# A helical minibinder meets a bacterial CENP-V/GFA domain

The starting design is a 91-residue minibinder, and its target is a bacterial CENP-V/GFA domain-containing protein.

Target sequence: MSDFTLEGGCQCGAIRYRLTAPPLMAYACHCSECRRTTASAFGVSCAVLQDTMEITRGTLKRIDWEVESGAHRYGEFCGACGSRIRNGDVPSRGVFSLRAGTLDDQQWAEPVAHTWLSSKVGWFSVPDDALTFDAQPTDYTPIIEAYQKRRGLA

Starting design: GEEEDEKEFKKNLKYLIRIYQFLFYMINEVISEKKKMLKESKDPEEKKELKKELKKLYEKRKKILKKFYRKLKKLFERFKKKLEERKKKKQ

The predicted pose of the binder on its target:
């Protein structure tokens, strides 16, 4: 897709964004950080190359924090309605963790992998055909390939 | 036209490079962490397991690199084919 575009935004419309390339992958993270930041059993995210995401309306607010391992993270959100749009790392890994529920087209949000299952709530069952990881994956290649296949990109 | 084909090629090349930069960054972070743990470990059994894990990680990194070059070659071949087809149409 040479002229790819995918749009999204916050609940109130004050923040809009556009992706100029497909997400690398969509995944569900079951770690306690994702559970708390989404106020849900797990967070669904798309890994998005940073130079392929543009904010087309509004200006994001930012918060920073340090996780127990000492890593520095930040989250960007709509200052008017509070919707979290994306998370990132310091130093940058070249990707955003985009909150997939903010995409207009939810086909792109379907996760192919479930990570940090060691922290999964007991009342949720992972789909049988999902890629599964007890903690952080060491090699993201199979996840990216599965996502590309599901979206007809490869 | 030819300019559009070059723009598409450059965009696809940049995208491919960014994906593999991300993949290498992630596996190299894991390798670095395991090397640090190995250096600091005083338990022979832990050292043995860390060396085994590192060996697997190095092999995985090598496979990722091979896949990158294969995809890069494919991208260049596709672009070259488009240029050759345009030369034939100009005749």
């Amino acid at each position: 897709m040479s002229d790819f575009t995918l749009e999204g935004g916050c609940q109130c419309g004050a923040i809009r964004y556009r992706l100029t390339a497909p997400p690398l992958m969509a995944y569900a993270c079951h770690c306690s950080e994702c559970r708390r930041t989404t106020a849900s059993a797990f967070g669904v995210s798309c890994a998005v190359l940073q130079d392929t995401m543009e904010i087309t309306r509004g200006t994001l607010k930012r918060i920073d924090w340090e996780v127990e391992s000492g890593a520095h993270r930040y989250g960007e959100f709509c200052g008017a309605c509070g919707s979290r749009i994306r998370n990132g790392d310091v130093p940058s890994r070249g990707v955003f963790s985009l909150r997939a529920g903010t995409l207009d087209d939810q086909q792109w949000a379907e996760p192919v992998a479930h990570t940090w299952l060691s922290s999964k709530v007991g009342w949720f069952s992972v789909p049988d055909d999902a890629l599964t990881f007890d903690a952080q994956p060491t090699d993201y290649t199979p996840i990216i390939e599965a996502y590309q296949k599901r979206r007809g990109l490869a | 036209g030819e300019e559009e084909d070059e723009k598409e090629f450059k965009k696809n090349l940049k995208y491919l490079i960014r994906i593999y930069q991300f993949l290498f960054y992630m596996i190299n972070e894991v390798i670095s962490e395991k090397k640090k743990m190995l250096k600091e470990s005083k338990d022979p059994e832990e050292k043995k397991e860390l060396k085994k894990e590192l060996k697997k990680l190095y092999e995985k990194r090598k496979k990722i690199l091979k896949k990158f070059y294969r995809k890069l070659k494919k991208l260049f071949e596709r672009f070259k084919k488009k240029l050759e087809e345009r030369k034939k149409k100009k005749q």

The binder's first helix makes most of the contacts. Its Tyr15, Ile19, Phe22 and Leu23 cover a largely hydrophobic target surface that includes Leu24 and Leu49 in strands and Tyr140 and Ile144 in a helix. Binder Lys14 and Arg18 form salt bridges with target Asp51, while Lys67, on the second helix, pairs with target Glu145.

All structures and binding effects described here are computed, and none has been measured. Each trial makes one replacement in the best design so far and is compared with that design.

## 1. What does E8D do near the start of the first helix?

Prediction: E8D is expected to make little difference and is not kept. Binder Glu8 rests against target Ser2, which the shorter aspartate only grazes. A salt bridge also appears between binder Glu29 and target Arg93, without evident benefit.

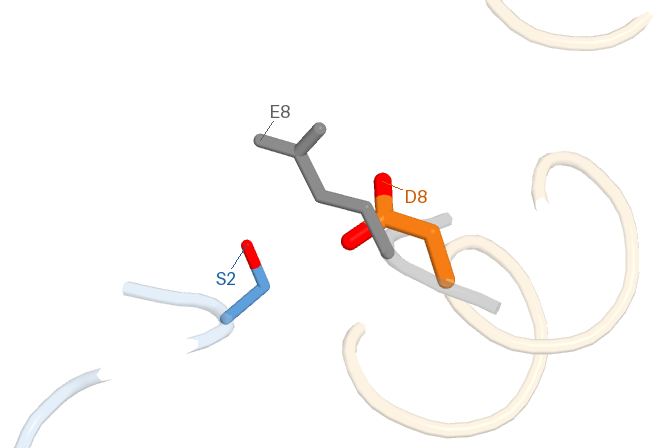
E8D beside target Ser2, with the old side chain gray, the new one orange and target residues blue. Here and below, any dashes link polar atoms that lie close in one sampled model; the text counts only contacts that most of the models share.

## 2. How does Y25N fare further along that helix?

Prediction: Y25N is predicted to be tolerated, leaving the starting design in place. The binder's tyrosine ring lies against Arg93 in a target loop, whereas asparagine hardly reaches it. The Glu29 salt bridge to Arg93 appears again and may offset the loss.

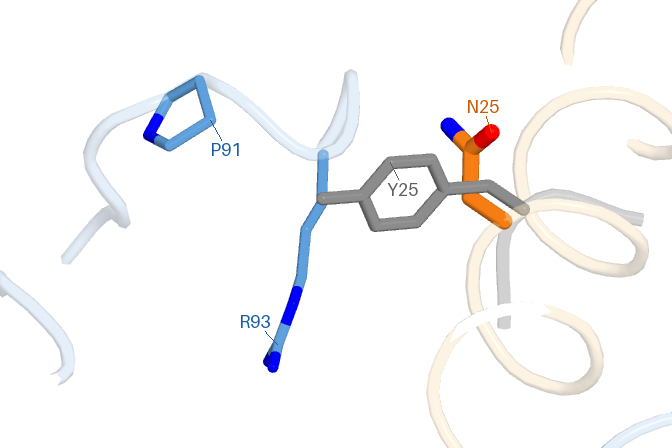
Y25N with target Pro91 and Arg93.

## 3. What happens when R18K swaps one positive side chain for another?

Prediction: R18K is computed to be neutral and is not adopted. Like arginine, lysine lies against target Leu49 and forms a salt bridge with Asp51. Both offer a carbon chain ending in a positive charge, which probably explains the tie.

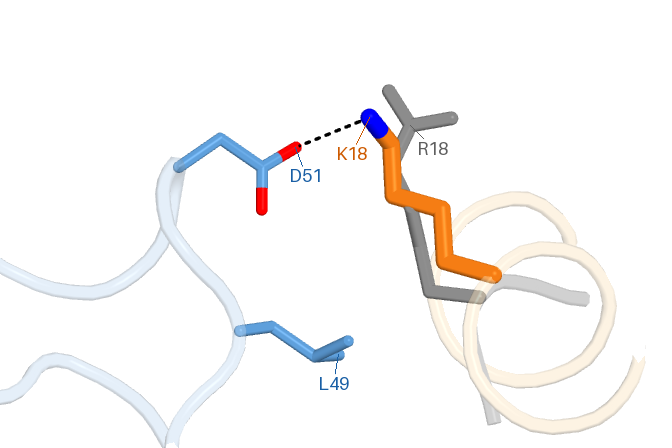
R18K with target Leu49 and Asp51.

## 4. What is the effect of Y15L on the first helix?

Prediction: Y15L is predicted to impair binding, so tyrosine stays. Binder Tyr15 contacts target Ala21, Leu24 and Leu49 and hydrogen-bonds to the backbone of Pro22. Leucine retains only Ala21, suggesting that hydrophobicity cannot stand in for the ring's reach and its hydroxyl.

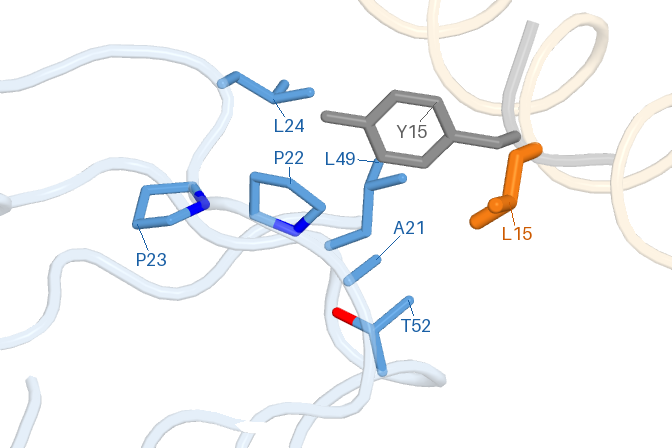
Y15L among target Ala21, Pro22, Pro23, Leu24 and Leu49.

## 5. How does Y15N fare at the same position?

Prediction: Y15N is inferior by the score and is dropped. Asparagine can form hydrogen bonds, but here it holds no lasting contact with the target. Like leucine, it seems too short to span the surface that tyrosine covers.

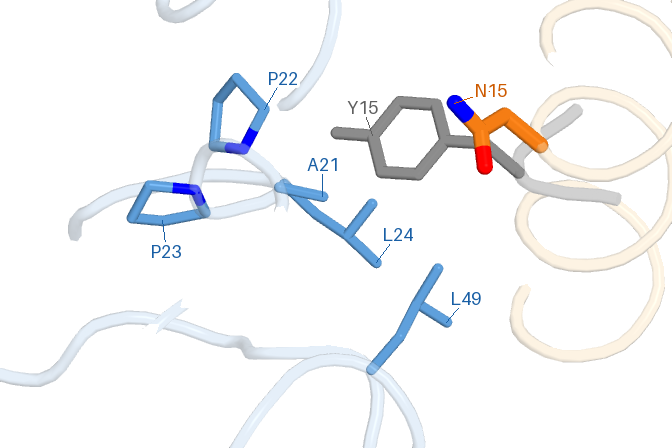
Y15N among target Ala21, Pro22, Pro23, Leu24 and Leu49.

## 6. What does V30A do on the first helix?

Prediction: V30A is predicted to be advantageous and gives a new best design so far. Alanine keeps valine's contact with Thr138 in a target loop, binder Ile27 now meets Thr138 too, and the Glu29–Arg93 salt bridge forms. That bridge also appeared in neutral trials, so a likelier explanation is that the smaller, helix-friendly alanine lets the helix settle against the loop.

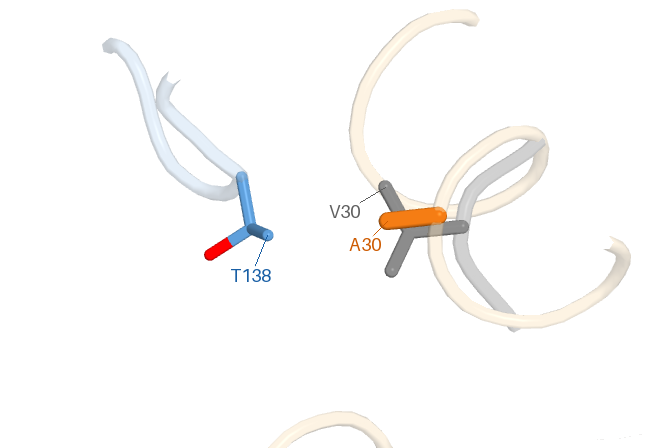
V30A next to target Thr138.

## 7. What comes of I64A on the second helix?

Prediction: I64A is expected to hurt and is discarded. In the V30A design, binder Ile64 leans on target Asp139, a contact alanine cannot maintain. Binder Lys60 moves against Asp139, but Ile27 loses Thr138, so isoleucine's bulk may help seat both helices on this loop.

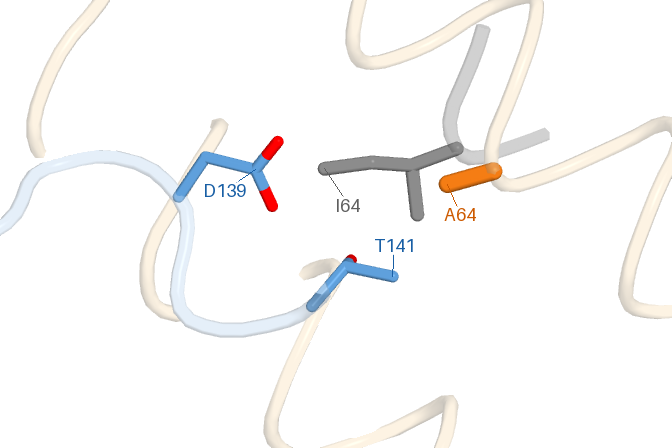
I64A with target Asp139 and Thr141.

## 8. How does I19P fare in the middle of the first helix?

Prediction: I19P is predicted to be severely damaging and is rejected. Proline keeps isoleucine's contact with target Leu24 and adds Leu49, but binder Tyr15 loses Leu49 and binder Ile64 loses Asp139. Proline lacks the backbone NH needed for helical hydrogen bonding, so it probably distorts the main binding helix.

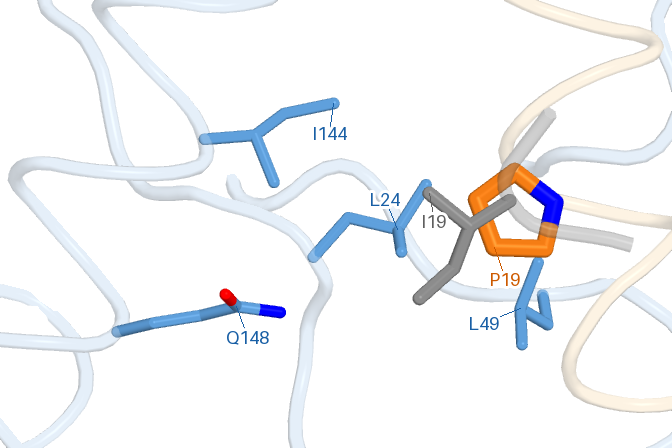
I19P with target Leu24, Leu49, Ile144 and Gln148.

## 9. What does I19M do at that position?

Prediction: I19M is predicted to improve binding and joins V30A in the best design so far. Where isoleucine contacts only target Leu24, the longer, flexible methionine also reaches Ile144, plausibly filling the hydrophobic space between strand and helix. Binder Lys11 gains a hydrogen bond to the backbone of target Thr20, and binder Tyr15 sits more snugly against Pro22 and Leu24.

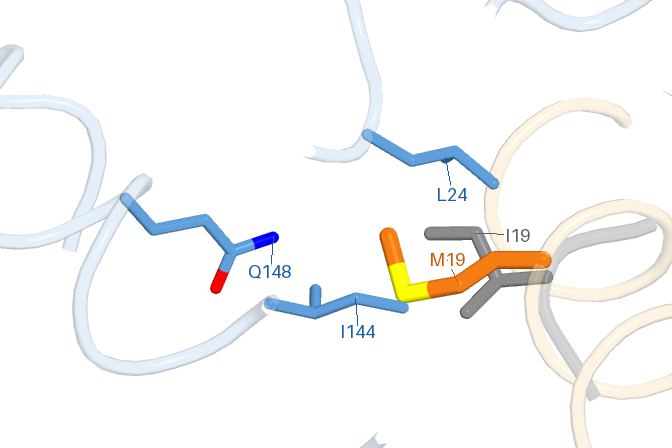
I19M with target Leu24, Ile144 and Gln148.

## 10. What is the effect of K60P on the second helix?

Prediction: K60P comes out about level by the score and is not kept. The binder trades a hydrogen bond from lysine to target Thr138 for a contact between proline and Asp139. Proline usually strains a helix, and the contacts do not explain why it is tolerated here.

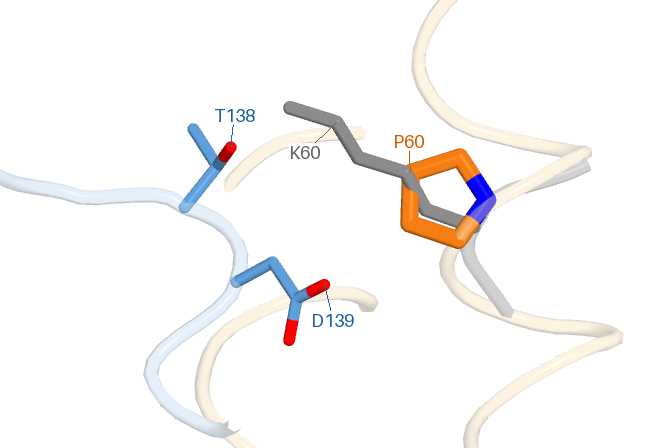
K60P with target Thr138 and Asp139.

## 11. What happens when R18Y exchanges a charge for a ring?

Prediction: R18Y is computed to be unfavorable, so arginine remains. Tyrosine still lies against target Leu49 but cannot form the salt bridge with Asp51. Further along, binder Met26 shifts from target Arg93 to Gln136, and the Glu29–Arg93 bridge disappears. Since lysine was tolerated, positive charge appears to matter here.

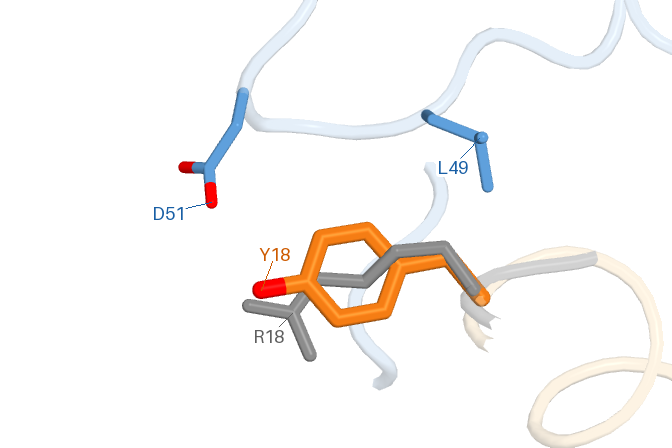
R18Y with target Leu49 and Asp51.

## 12. How does E8A fare near the binder's N terminus?

Prediction: E8A is expected neither to help nor to hurt, and Glu8 stays. Alanine removes the charge and most of the contact with target Ser2. Together with E8D, this suggests that the contact contributes little.

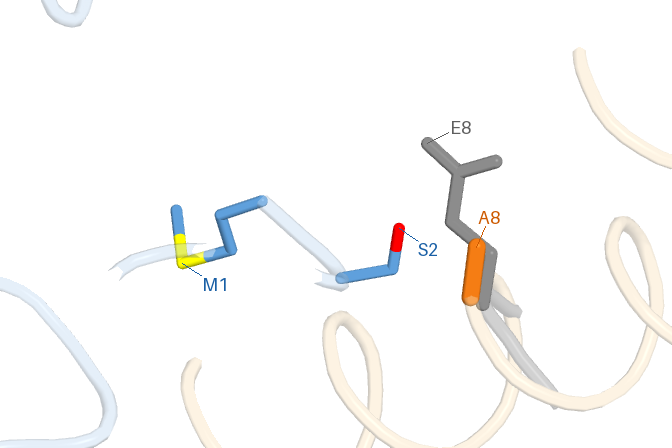
E8A with target Met1 and Ser2.

## 13. What does M19W do on the hydrophobic face?

Prediction: M19W is predicted to impair binding, and methionine is retained. Tryptophan keeps the contacts with target Leu24 and Ile144 and adds Gln148, but binder Phe22 loses Leu24. The large, rigid ring probably crowds its neighbor in a space that methionine fits.

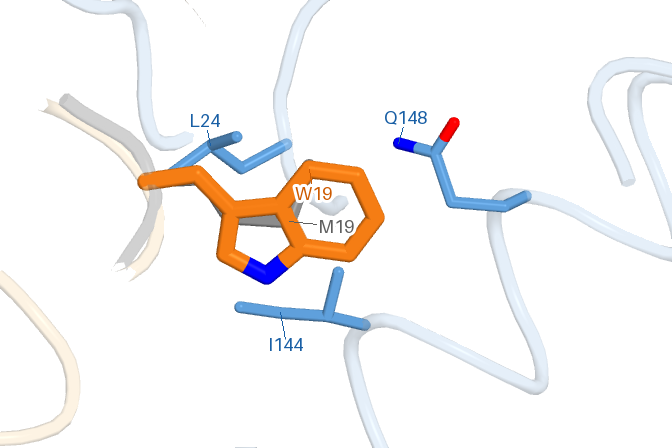
M19W with target Leu24, Ile144 and Gln148.

## 14. What comes of F22I one helical turn further on?

Prediction: F22I is far inferior by the score and is set aside. Binder Phe22 nestles among target Leu24, Met25, Val95 and Tyr140. Isoleucine merely brushes Leu24, Leu49, Arg93, Gly94 and Val95, and binder Met26 loses Arg93 as well. The shorter, branched side chain apparently cannot fill the space that the flat ring occupies.

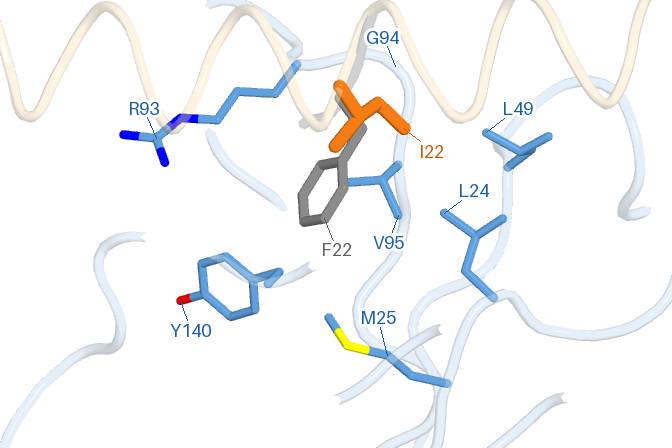
F22I among target Leu24, Met25, Leu49, Arg93, Gly94, Val95 and Tyr140.

## 15. What is the effect of N12L early in the first helix?

Prediction: N12L is predicted to leave binding much as it was and is not adopted. Leucine firms up asparagine's faint contact with target Met1, and binder Glu8 gains a hydrogen bond to Ser2. The target's N terminus may be too flexible for these additions to count.

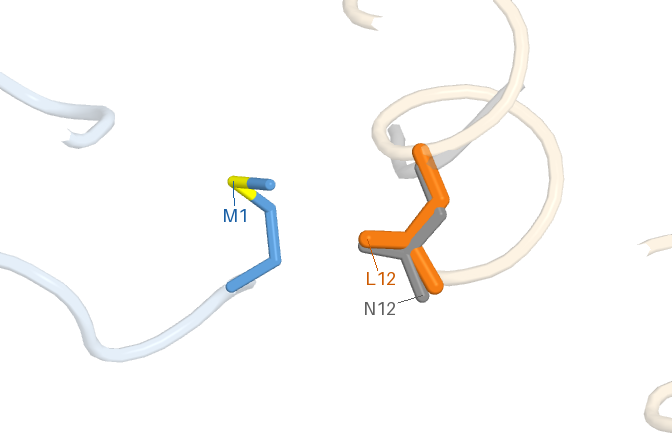
N12L next to target Met1.

## 16. How does K67H fare on the second helix?

Prediction: K67H is computed to be neutral, so lysine stays. Histidine gives up the salt bridge to target Glu145 and only skims Thr141. That ion pair probably adds little, as is common for pairs exposed to water.

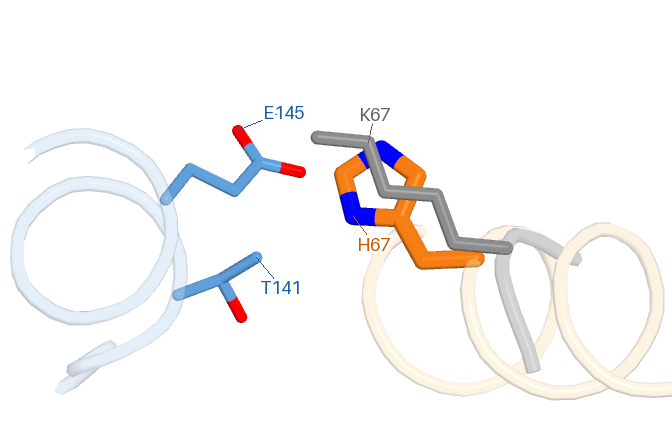
K67H with target Thr141 and Glu145.

## The best design and what the target wants

The best design overall carries I19M/V30A. It is far superior to the start by the score, and its interface is predicted with confidence.

Final design: GEEEDEKEFKKNLKYLIRMYQFLFYMINEAISEKKKMLKESKDPEEKKELKKELKKLYEKRKKILKKFYRKLKKLFERFKKKLEERKKKKQ

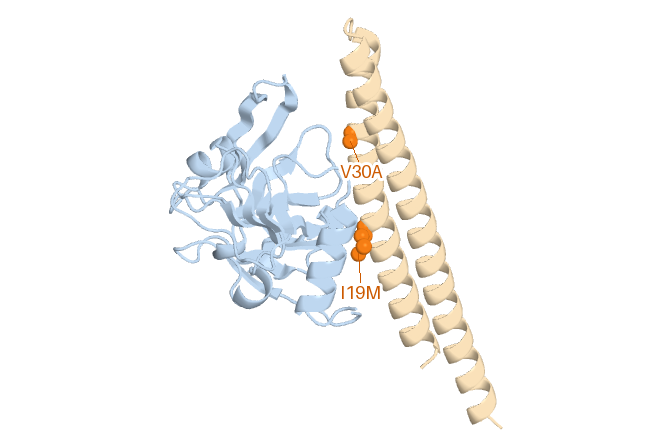
The final complex, with the target pale blue, the binder pale orange and the side chains that differ from the start as orange spheres.

The predictions favor an unbroken first helix with well-fitted side chains at binder positions 15, 19 and 22. Tyrosine at 15 covers target Ala21, Leu24 and Leu49 while hydrogen-bonding to the Pro22 backbone. Flexible methionine at 19 links target Leu24 and Ile144, and phenylalanine at 22 fills the space by Leu24, Met25, Val95 and Tyr140.

Around this core, they favor arginine or lysine at binder position 18 to pair with target Asp51, a small alanine at 30 against Thr138, and isoleucine's bulk at 64 against Asp139. Binder positions 8, 12, 25, 60 and 67 accept the replacements tried with little computed effect.

The changes to avoid, on these predictions, are shrinking the aromatic residues at 15 or 22, putting proline or tryptophan at 19, removing the charge at 18 and trimming 64 to alanine.